# Minibinder design against a Meiothermus death-on-curing toxin

The target is a death-on-curing family toxin from a type II toxin-antitoxin system of Meiothermus sp.

Target sequence: MPSPNSKEKYWYRYRGYQYPTVAYVEILHEAVIKEAGGLPGIKDQGLLDSAMHAPVRAVGGEDLYPTFFAKVAALGYFIARNHPFADGNKRTSFAVMADVLEKNGYYLQWEVSTATLIMPLLAAGHLEISGLRFALLHGCDLDTADDSL

Starting minibinder sequence: MKYFSFRASSRSPSEALFELFFLGQSAARKISSPEERRELFRDFSREARRRFPGHPALDFIIERLRRIVLP

The two are predicted to dock like this:
């Protein structure tokens, strides 16, 4: 018998943090397209499912992305890099990272000049997950040398 | 030199480059003199090219700081 808990429809808990489901990011993408324009819809469901699985992806029983900020960076990276949506992948990537951070009590305060630099670099493959994690820590006014985050 | 002294770090090249960018962005908020802004940008460009030759984000980051500092 499945749980009727509506909280699980959009967010799930894993290792002390909350992460968005595919259903959540689909709604977020619809809002991104409504506001900014572009083609609606998912281009590749497998790529979307894979990107949204990143926070819990494990190899040999160990998380591939071991910290909260690494997991958020992986979410944003795979959406921006692998283009699971028809359009709006960069904007959706930014929005989901901001929403995950806010859901967990962090506030991403990138200037527009920072956001408009980082997102194209991700999409072009010029910024890896560790660099994005660093930029997220900096944008939340956190110690970028703290390996536990 | 004045704005971008090297700090030894175990950071990856990308982290160090973004650290330099954020320092440049912060310095730009404090400077209104056109001459100081030109100096800031020259110092940033020289240091970024010296430390991160061939980094795929290098040219993008230099151009972005130029637009912030020398609008």
């Amino acid at each position: 018998m499945p749980s009727p808990n509506s909280k699980e429809k959009y967010w799930y808990r894993y290792r002390g943090y909350q992460y968005p489901t595919v259903a959540y990011v689909e709604i977020l993408h619809e809002a991104v397209i409504k506001e900014a324009g572009g083609l609606p819809g998912i281009k590749d469901q497998g790529l979307l499912d894979s990107a949204m699985h990143a926070p819990v992806r494990a190899v040999g029983g160990e998380d591939l992305y071991p910290t909260f900020f690494a997991k958020v960076a992986a979410l944003g990276y795979f959406i921006a890099r692998n283009h699971p949506f028809a359009d709006g992948n960069k904007r959706t990537s930014f929005a989901v990272m901001a929403d995950v951070l806010e859901k967990n009590g962090y506030y991403l305060q990138w200037e527009v000049s920072t956001a408009t630099l980082i997102m194209p670099l991700l999409a072009a493959g010029h910024l890896e997950i560790s660099g994005l994690r660093f930029a997220l820590l900096h944008g939340c006014d956190l110690d970028t040398a703290d390996d536990s985050l | 030199m004045k704005y971008f002294s090297f700090r030894a770090s175990s950071r990856s090249p990308s982290e160090a480059l973004f650290e330099l960018f954020f320092l440049g962005q912060s310095a730009a908020r404090k400077i209104s003199s056109p001459e100081e802004r030109r100096e800031l940008f020259r110092d940033f460009s020289r240091e970024a090219r010296r430390r991160f030759p061939g980094h795929p984000a290098l040219d993008f980051i230099i151009e972005r700081l130029r637009r912030i500092v020398l609008p």

All structures and outcomes here are computational predictions, and none has been checked by experiment.

## Trial 1: Q25E

The calculation strongly disfavors Q25E relative to the starting design. In binder helix 1, Q25 hydrogen-bonds to the target's E111, S113 and T114 and also rests against E111. Glutamate has nearly the same shape, but it cannot donate a hydrogen bond and would bring a negative charge next to E111. That mismatch is a likely cause, although the variant has no reliable modelled pose in which to check it. The starting design remains the current lead.

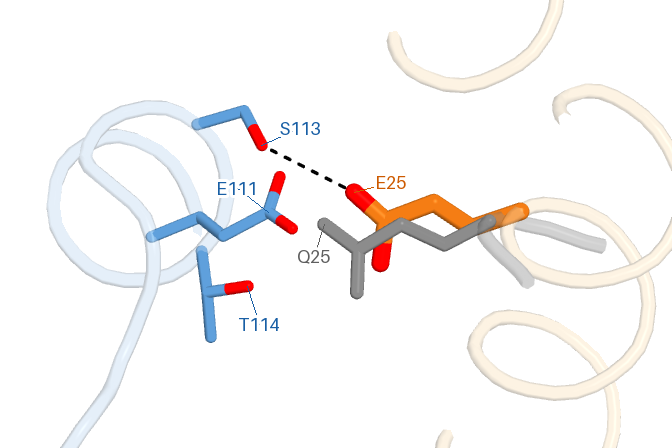
Q25E beside target E111, S113 and T114, with the old side chain in gray, the new one in orange and target residues in blue. Here and below, any dashes link polar atoms that lie close in one sampled model; the text follows the consensus of the predictions, so the two can differ.

## Trial 2: S14H, F22L, A57L

Together, S14H, F22L and A57L are predicted to be highly deleterious. In the current lead, S14 of helix 1 hydrogen-bonds to target E128, F22 of the same helix sits against target T114, F134, A135 and H138, and A57 of helix 3 touches target L121. The replacements enlarge two small side chains and remove an aromatic ring. The binder can no longer be placed with confidence, and the effects cannot be separated, so none is kept.

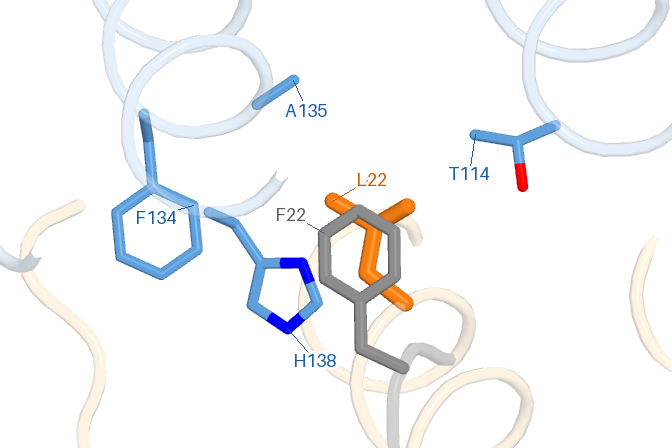
F22L with target T114, F134, A135 and H138.

## Trial 3: R67E

R67E is favored by the calculation and enters the current lead. Position 67 lies in binder helix 3, and neither arginine nor glutamate makes a lasting contact with the target there. The charge reversal might suit the arginine-rich helix around it or alter long-range electrostatics, but the contacts offer no explanation.

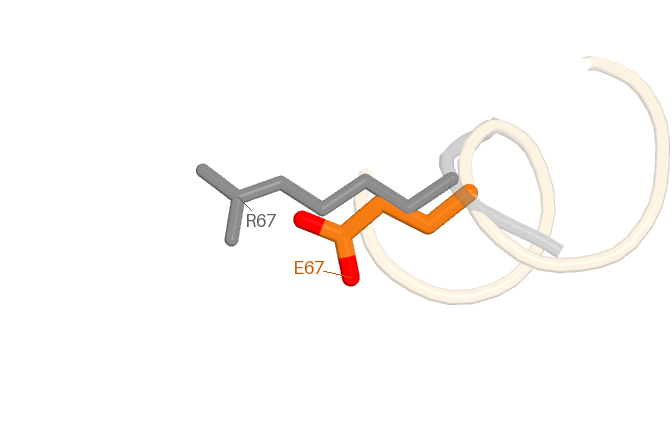
R67E, with no target residue near enough to be drawn.

## Trial 4: S12T

S12T is predicted to be beneficial and is carried forward alongside E67. The residue sits in the binder loop before helix 1, where serine and threonine alike only graze target E128 and S130. Threonine keeps the hydroxyl and adds a methyl group that could restrict the loop's movement. This is conjecture, since the contacts are unchanged.

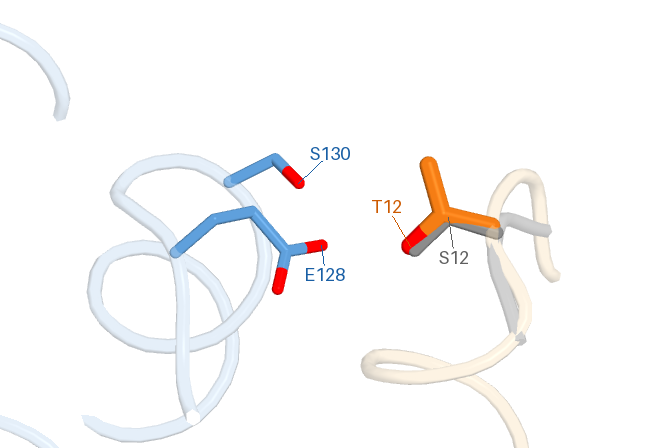
S12T near target E128 and S130.

## Trial 5: R64K

R64K is strongly disfavored, and the current lead keeps its arginine. From helix 3, R64 hydrogen-bonds to target T116 and to the backbone of S113 while lying against L117. Lysine retains the T116 bond and packs against T116 and L117, but loses the backbone bond. Binder F60 gains contact with target L117 and P120, and binder I61 with L121, without making up the difference. Positive charge alone seems insufficient: arginine's broad guanidinium group may be needed to bridge both partners.

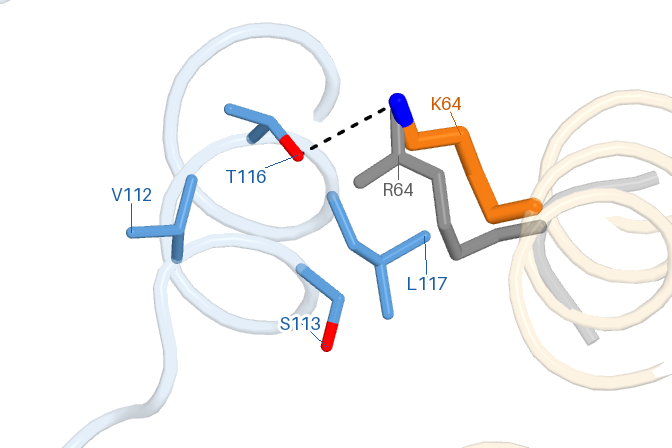
R64K with target V112, S113, T116 and L117.

## Trial 6: F18M

F18M is predicted to be neutral, so the current lead stays as it is. F18, in helix 1, covers a hydrophobic patch of target L117, I118, L121, L127 and F134. Methionine gives up L117 and L121, keeps the rest and reaches G131. Nearby, binder T12 gains a hydrogen bond to target S130, binder E15 comes to rest on S130, and binder S14 switches its bond to the backbone of target E128. The patch evidently accepts a flexible nonpolar chain, with gains and losses roughly balancing.

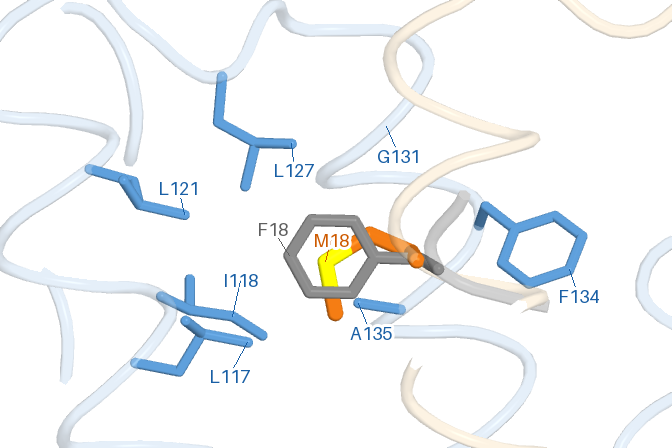
F18M among target L117, I118, L121, L127, G131, F134 and A135.

## Trial 7: F22L

On its own, F22L is predicted to be severely deleterious and is dropped. The phenylalanine ring spans target T114, F134, A135 and H138, whereas the leucine variant yields no dependable pose. Leucine is hydrophobic too, so the site probably depends on the ring's size and flat face. This replacement could have been enough to cause the outcome of trial 2, though that does not clear the other two.

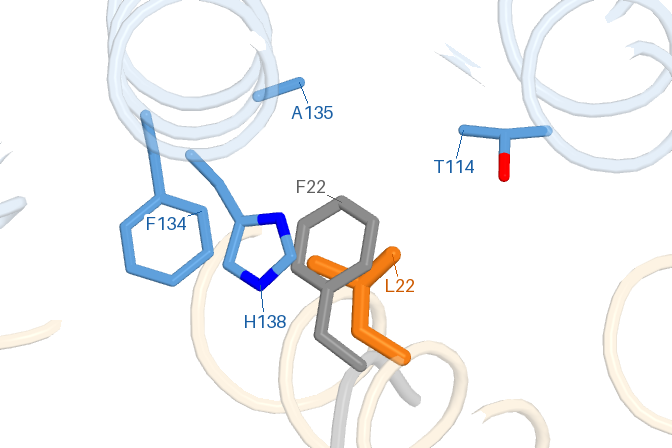
F22L at the site formed by target T114, F134, A135 and H138.

## Trial 8: E15F

The calculation weighs heavily against E15F, and E15 stays. This helix 1 glutamate packs against target F134, so an aromatic partner might seem a natural fit. With phenylalanine, however, the model cannot settle on a bound arrangement. A rigid ring may crowd a spot where glutamate can lay its carbon chain on F134 and keep its charge in water.

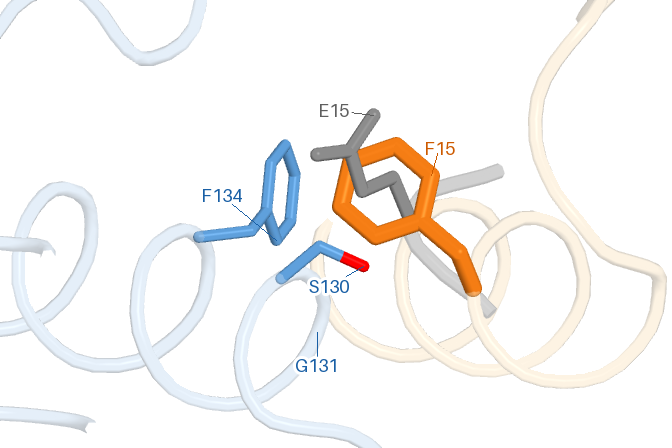
E15F near target S130, G131 and F134.

## Trial 9: E19M, F22Y, P56A

The combination of E19M, F22Y and P56A is strongly disfavored and is not adopted. In the current lead, binder E19 leans on target F134, F22 occupies the adjacent site, and P56, in the loop before helix 3, touches target H126. The replacements remove a charge, add a hydroxyl to the ring and loosen the loop. With no trustworthy pose and three simultaneous changes, the cause remains open.

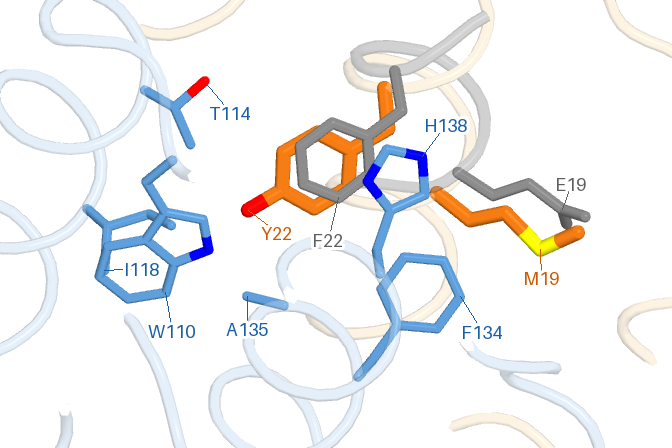
F22Y and E19M with target W110, T114, I118, F134, A135 and H138.

## Trial 10: R64Y

R64Y is predicted to be highly deleterious, leaving the current lead unchanged. Tyrosine preserves arginine's hydrogen bond to the backbone of target S113 and packs against S113, T116 and L117, but it loses the bond to T116 and the positive charge. This mirrors the lysine variant, which keeps the T116 bond and loses the other. Together they suggest that binder position 64 needs to make both.

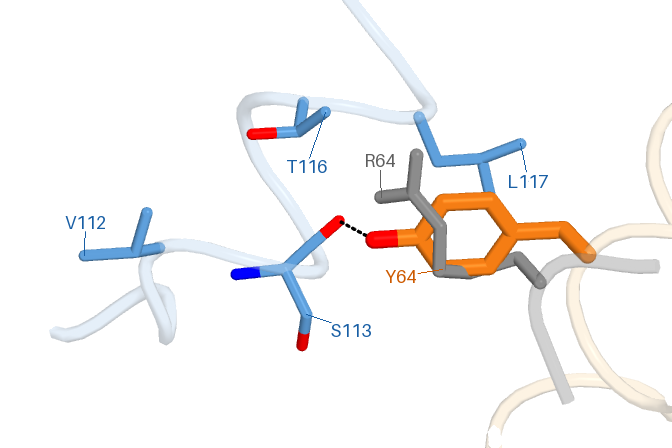
R64Y with target V112, S113, T116 and L117.

## Trial 11: E19K, Q25E, R64K

Combining E19K, Q25E and R64K is heavily disfavored, and all three are discarded. They alter the binder residue leaning on target F134, the amide bonded to target E111, S113 and T114, and the arginine bridging target S113 and T116. No convincing pose emerges. Q25E and R64K each carry a large predicted penalty alone, so little can be learned about E19K.

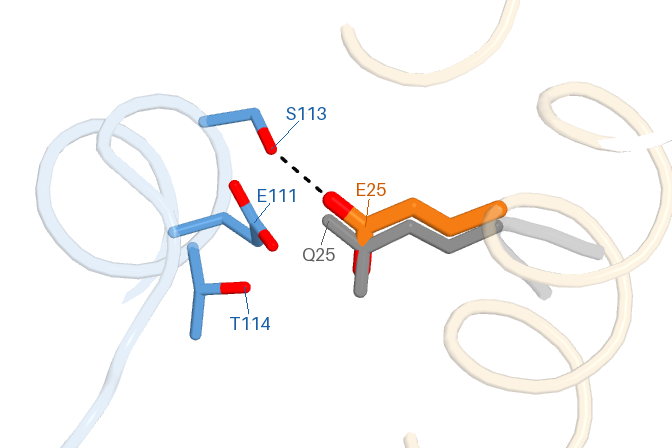
Q25E facing target E111, S113 and T114.

## Trial 12: S14D, F18M, L23R

The calculation favors S14D, F18M and L23R together, and this variant becomes the current lead. All three lie in helix 1. Where S14 hydrogen-bonds to target E128, D14 bonds to that residue's backbone and packs against L127, a reasonable arrangement because a carboxylate readily accepts a bond from a backbone NH. M18 touches target I118, L127 and F134 but lets go of L117 and L121, while binder I61 picks up L121. Position 23 has no persistent target contact before or after.

Binder T12 also gains a hydrogen bond to target S130, and binder E15 packs against it. Both contacts appear with F18M alone, which is neutral, so they do not by themselves explain the gain. This trial cannot divide the credit among the replacements.

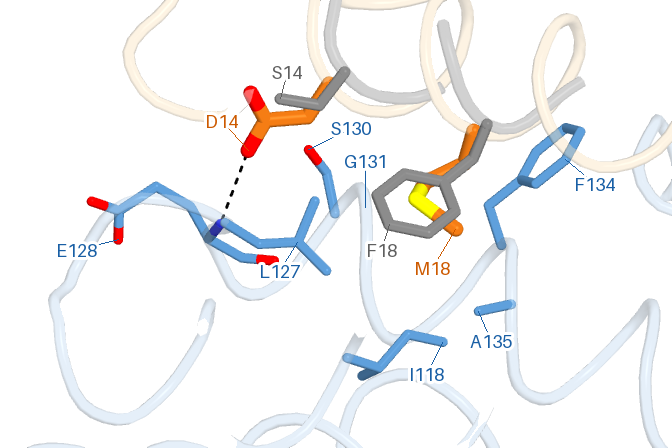
F18M and S14D with target I118, L127, E128, S130, G131, F134 and A135.

## Trial 13: F21L

F21L is predicted to be strongly deleterious and is left out. Both residues reach target L117 from helix 1, but the surrounding contacts shift. Binder M18 loses target I118, Q25 loses its bond to target S113, and F60 leaves target H126 while gaining L117. The larger ring may act as a brace that holds its neighbors in position.

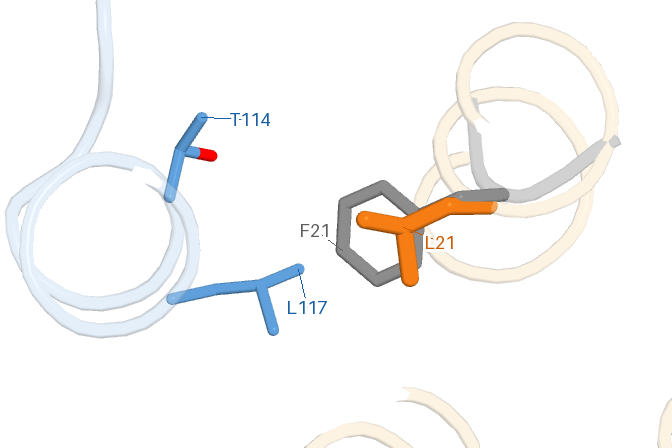
F21L beside target T114 and L117.

## Trial 14: M18F

Reverting with M18F is disfavored, though less sharply than F21L, so M18 remains. Phenylalanine regains target L117 and L121 while keeping I118, L127 and F134, but binder I61 loses L121. Touching more of the patch therefore need not help. Because the exchange is neutral in trial 6, the preference for methionine appears to depend on D14, R23 or both.

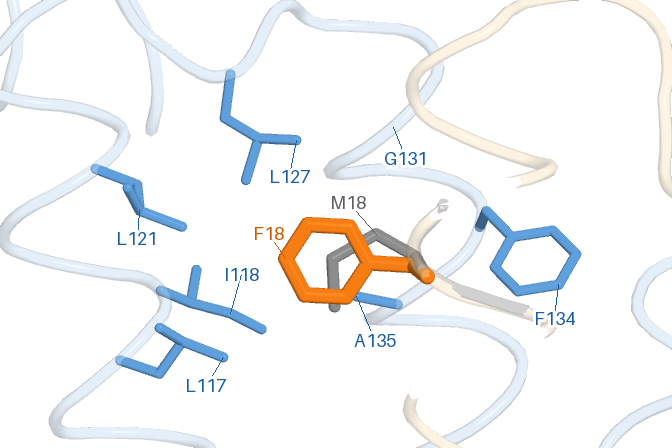
M18F among target L117, I118, L121, L127, G131, F134 and A135.

## Trial 15: D14Q, F22Y, F60L

As a set, D14Q, F22Y and F60L are predicted to be very deleterious, and the current lead stands. Q14 keeps aspartate's contacts with target L127 and the E128 backbone and adds a bond to the H126 backbone. Y22 holds target F134 and H138 but loses T114 and A135. In helix 3, L60 keeps target L121 and trades H126 for L117.

Elsewhere, binder T12 loses its bond to target S130, M18 shifts from target L127 to L117, and R64 moves its backbone bond from target S113 to T116. Poorer seating of the ring at position 22 is a plausible contributor, but it is not isolated here.

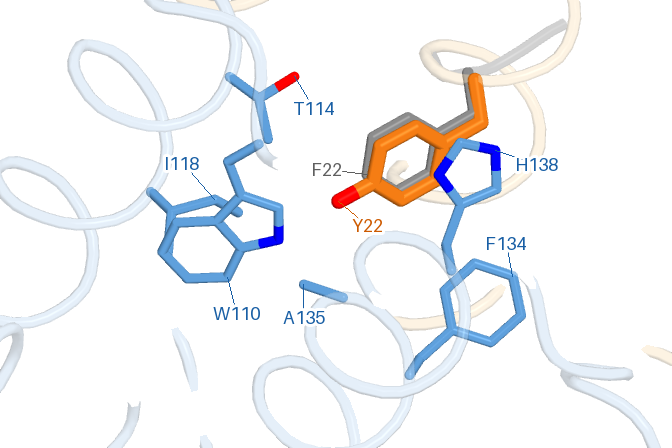
F22Y with target W110, T114, I118, F134, A135 and H138.

## Trial 16: E15A, F21D, A57R

E15A, F21D and A57R are jointly disfavored by a wide margin and are not retained. In the current lead, binder E15 rests on target S130 and F134, F21 on target L117, and A57 on target L121. The variant shortens the first and puts charges against both leucines, and its placement on the target is uncertain. Burying those charges is probably costly, although no single replacement can be blamed.

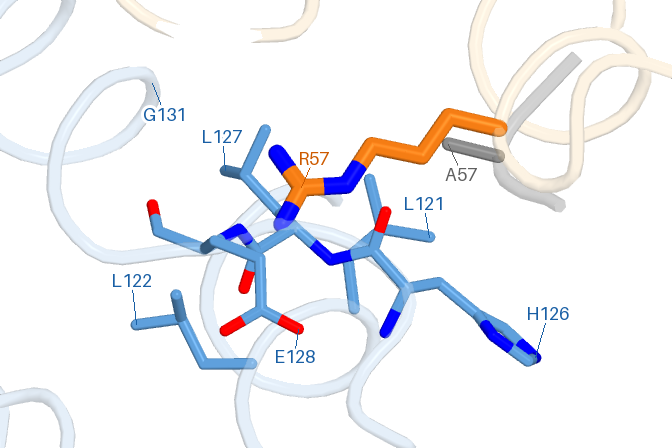
A57R, laid onto the earlier design's pose, with target L121, L122, H126, L127, E128 and G131.

## Trial 17: F22L

In the current lead, F22L is again predicted to be strongly deleterious, so F22 is kept. This time a pose is available: leucine touches target F134 and H138 but misses T114 and A135, as tyrosine does in trial 15. Binder M18 extends to target A135, F60 loses target H126, and R64 leaves target S113 and bonds to the T116 backbone. An incomplete fit at position 22 seems to unsettle helix 3 as well.

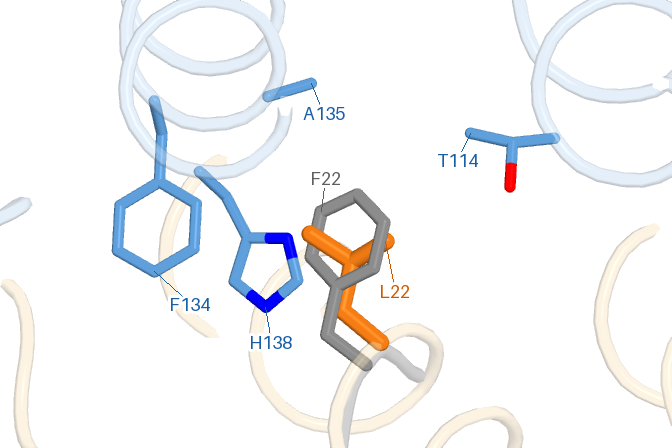
F22L alongside target T114, F134, A135 and H138.

## The resulting design

The best design overall comes from trial 12 and carries S12T, S14D, F18M, L23R and R67E. The calculation strongly favors it over the start and models its interface with confidence.

Final sequence: MKYFSFRASSRTPDEALMELFFRGQSAARKISSPEERRELFRDFSREARRRFPGHPALDFIIERLREIVLP

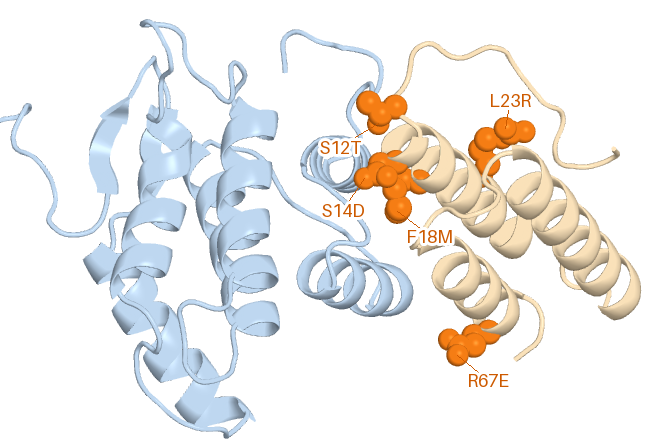
The whole final complex, with the target in pale blue, the binder in pale orange and side chains that differ from the start as orange spheres.

## What this target wants from a binder

The predictions favor a hydrophobic center supplied by helix 1. Binder position 22 does best with phenylalanine against target T114, F134, A135 and H138, and position 21 with phenylalanine against target L117. Position 18 accepts methionine or phenylalanine over target I118, L127 and F134, with methionine preferred alongside D14 and R23. Binder P56, A57, F60 and I61 extend the modelled packing across target L117, L121 and H126, though none is varied alone.

Around this center, the predictions favor specific polar groups: a neutral amide at binder position 25 for target S113 and T114, and arginine at 64 to bridge target T116 and the S113 backbone. Near target E128 and S130, the favored set is binder T12, D14 and E15. Binder R11 and R29 form modelled salt bridges with target D147 and E111 respectively, but neither is varied, and R11 also sits near the like charge of target R133. Positions away from the interface can matter too, as R67E shows.

The calculations argue against leucine at binder position 21 or 22, glutamate at 25, phenylalanine at 15, and lysine or tyrosine at 64. Tyrosine at 22 and charges at 21 or 57 are also suspect, although they appear only in combinations.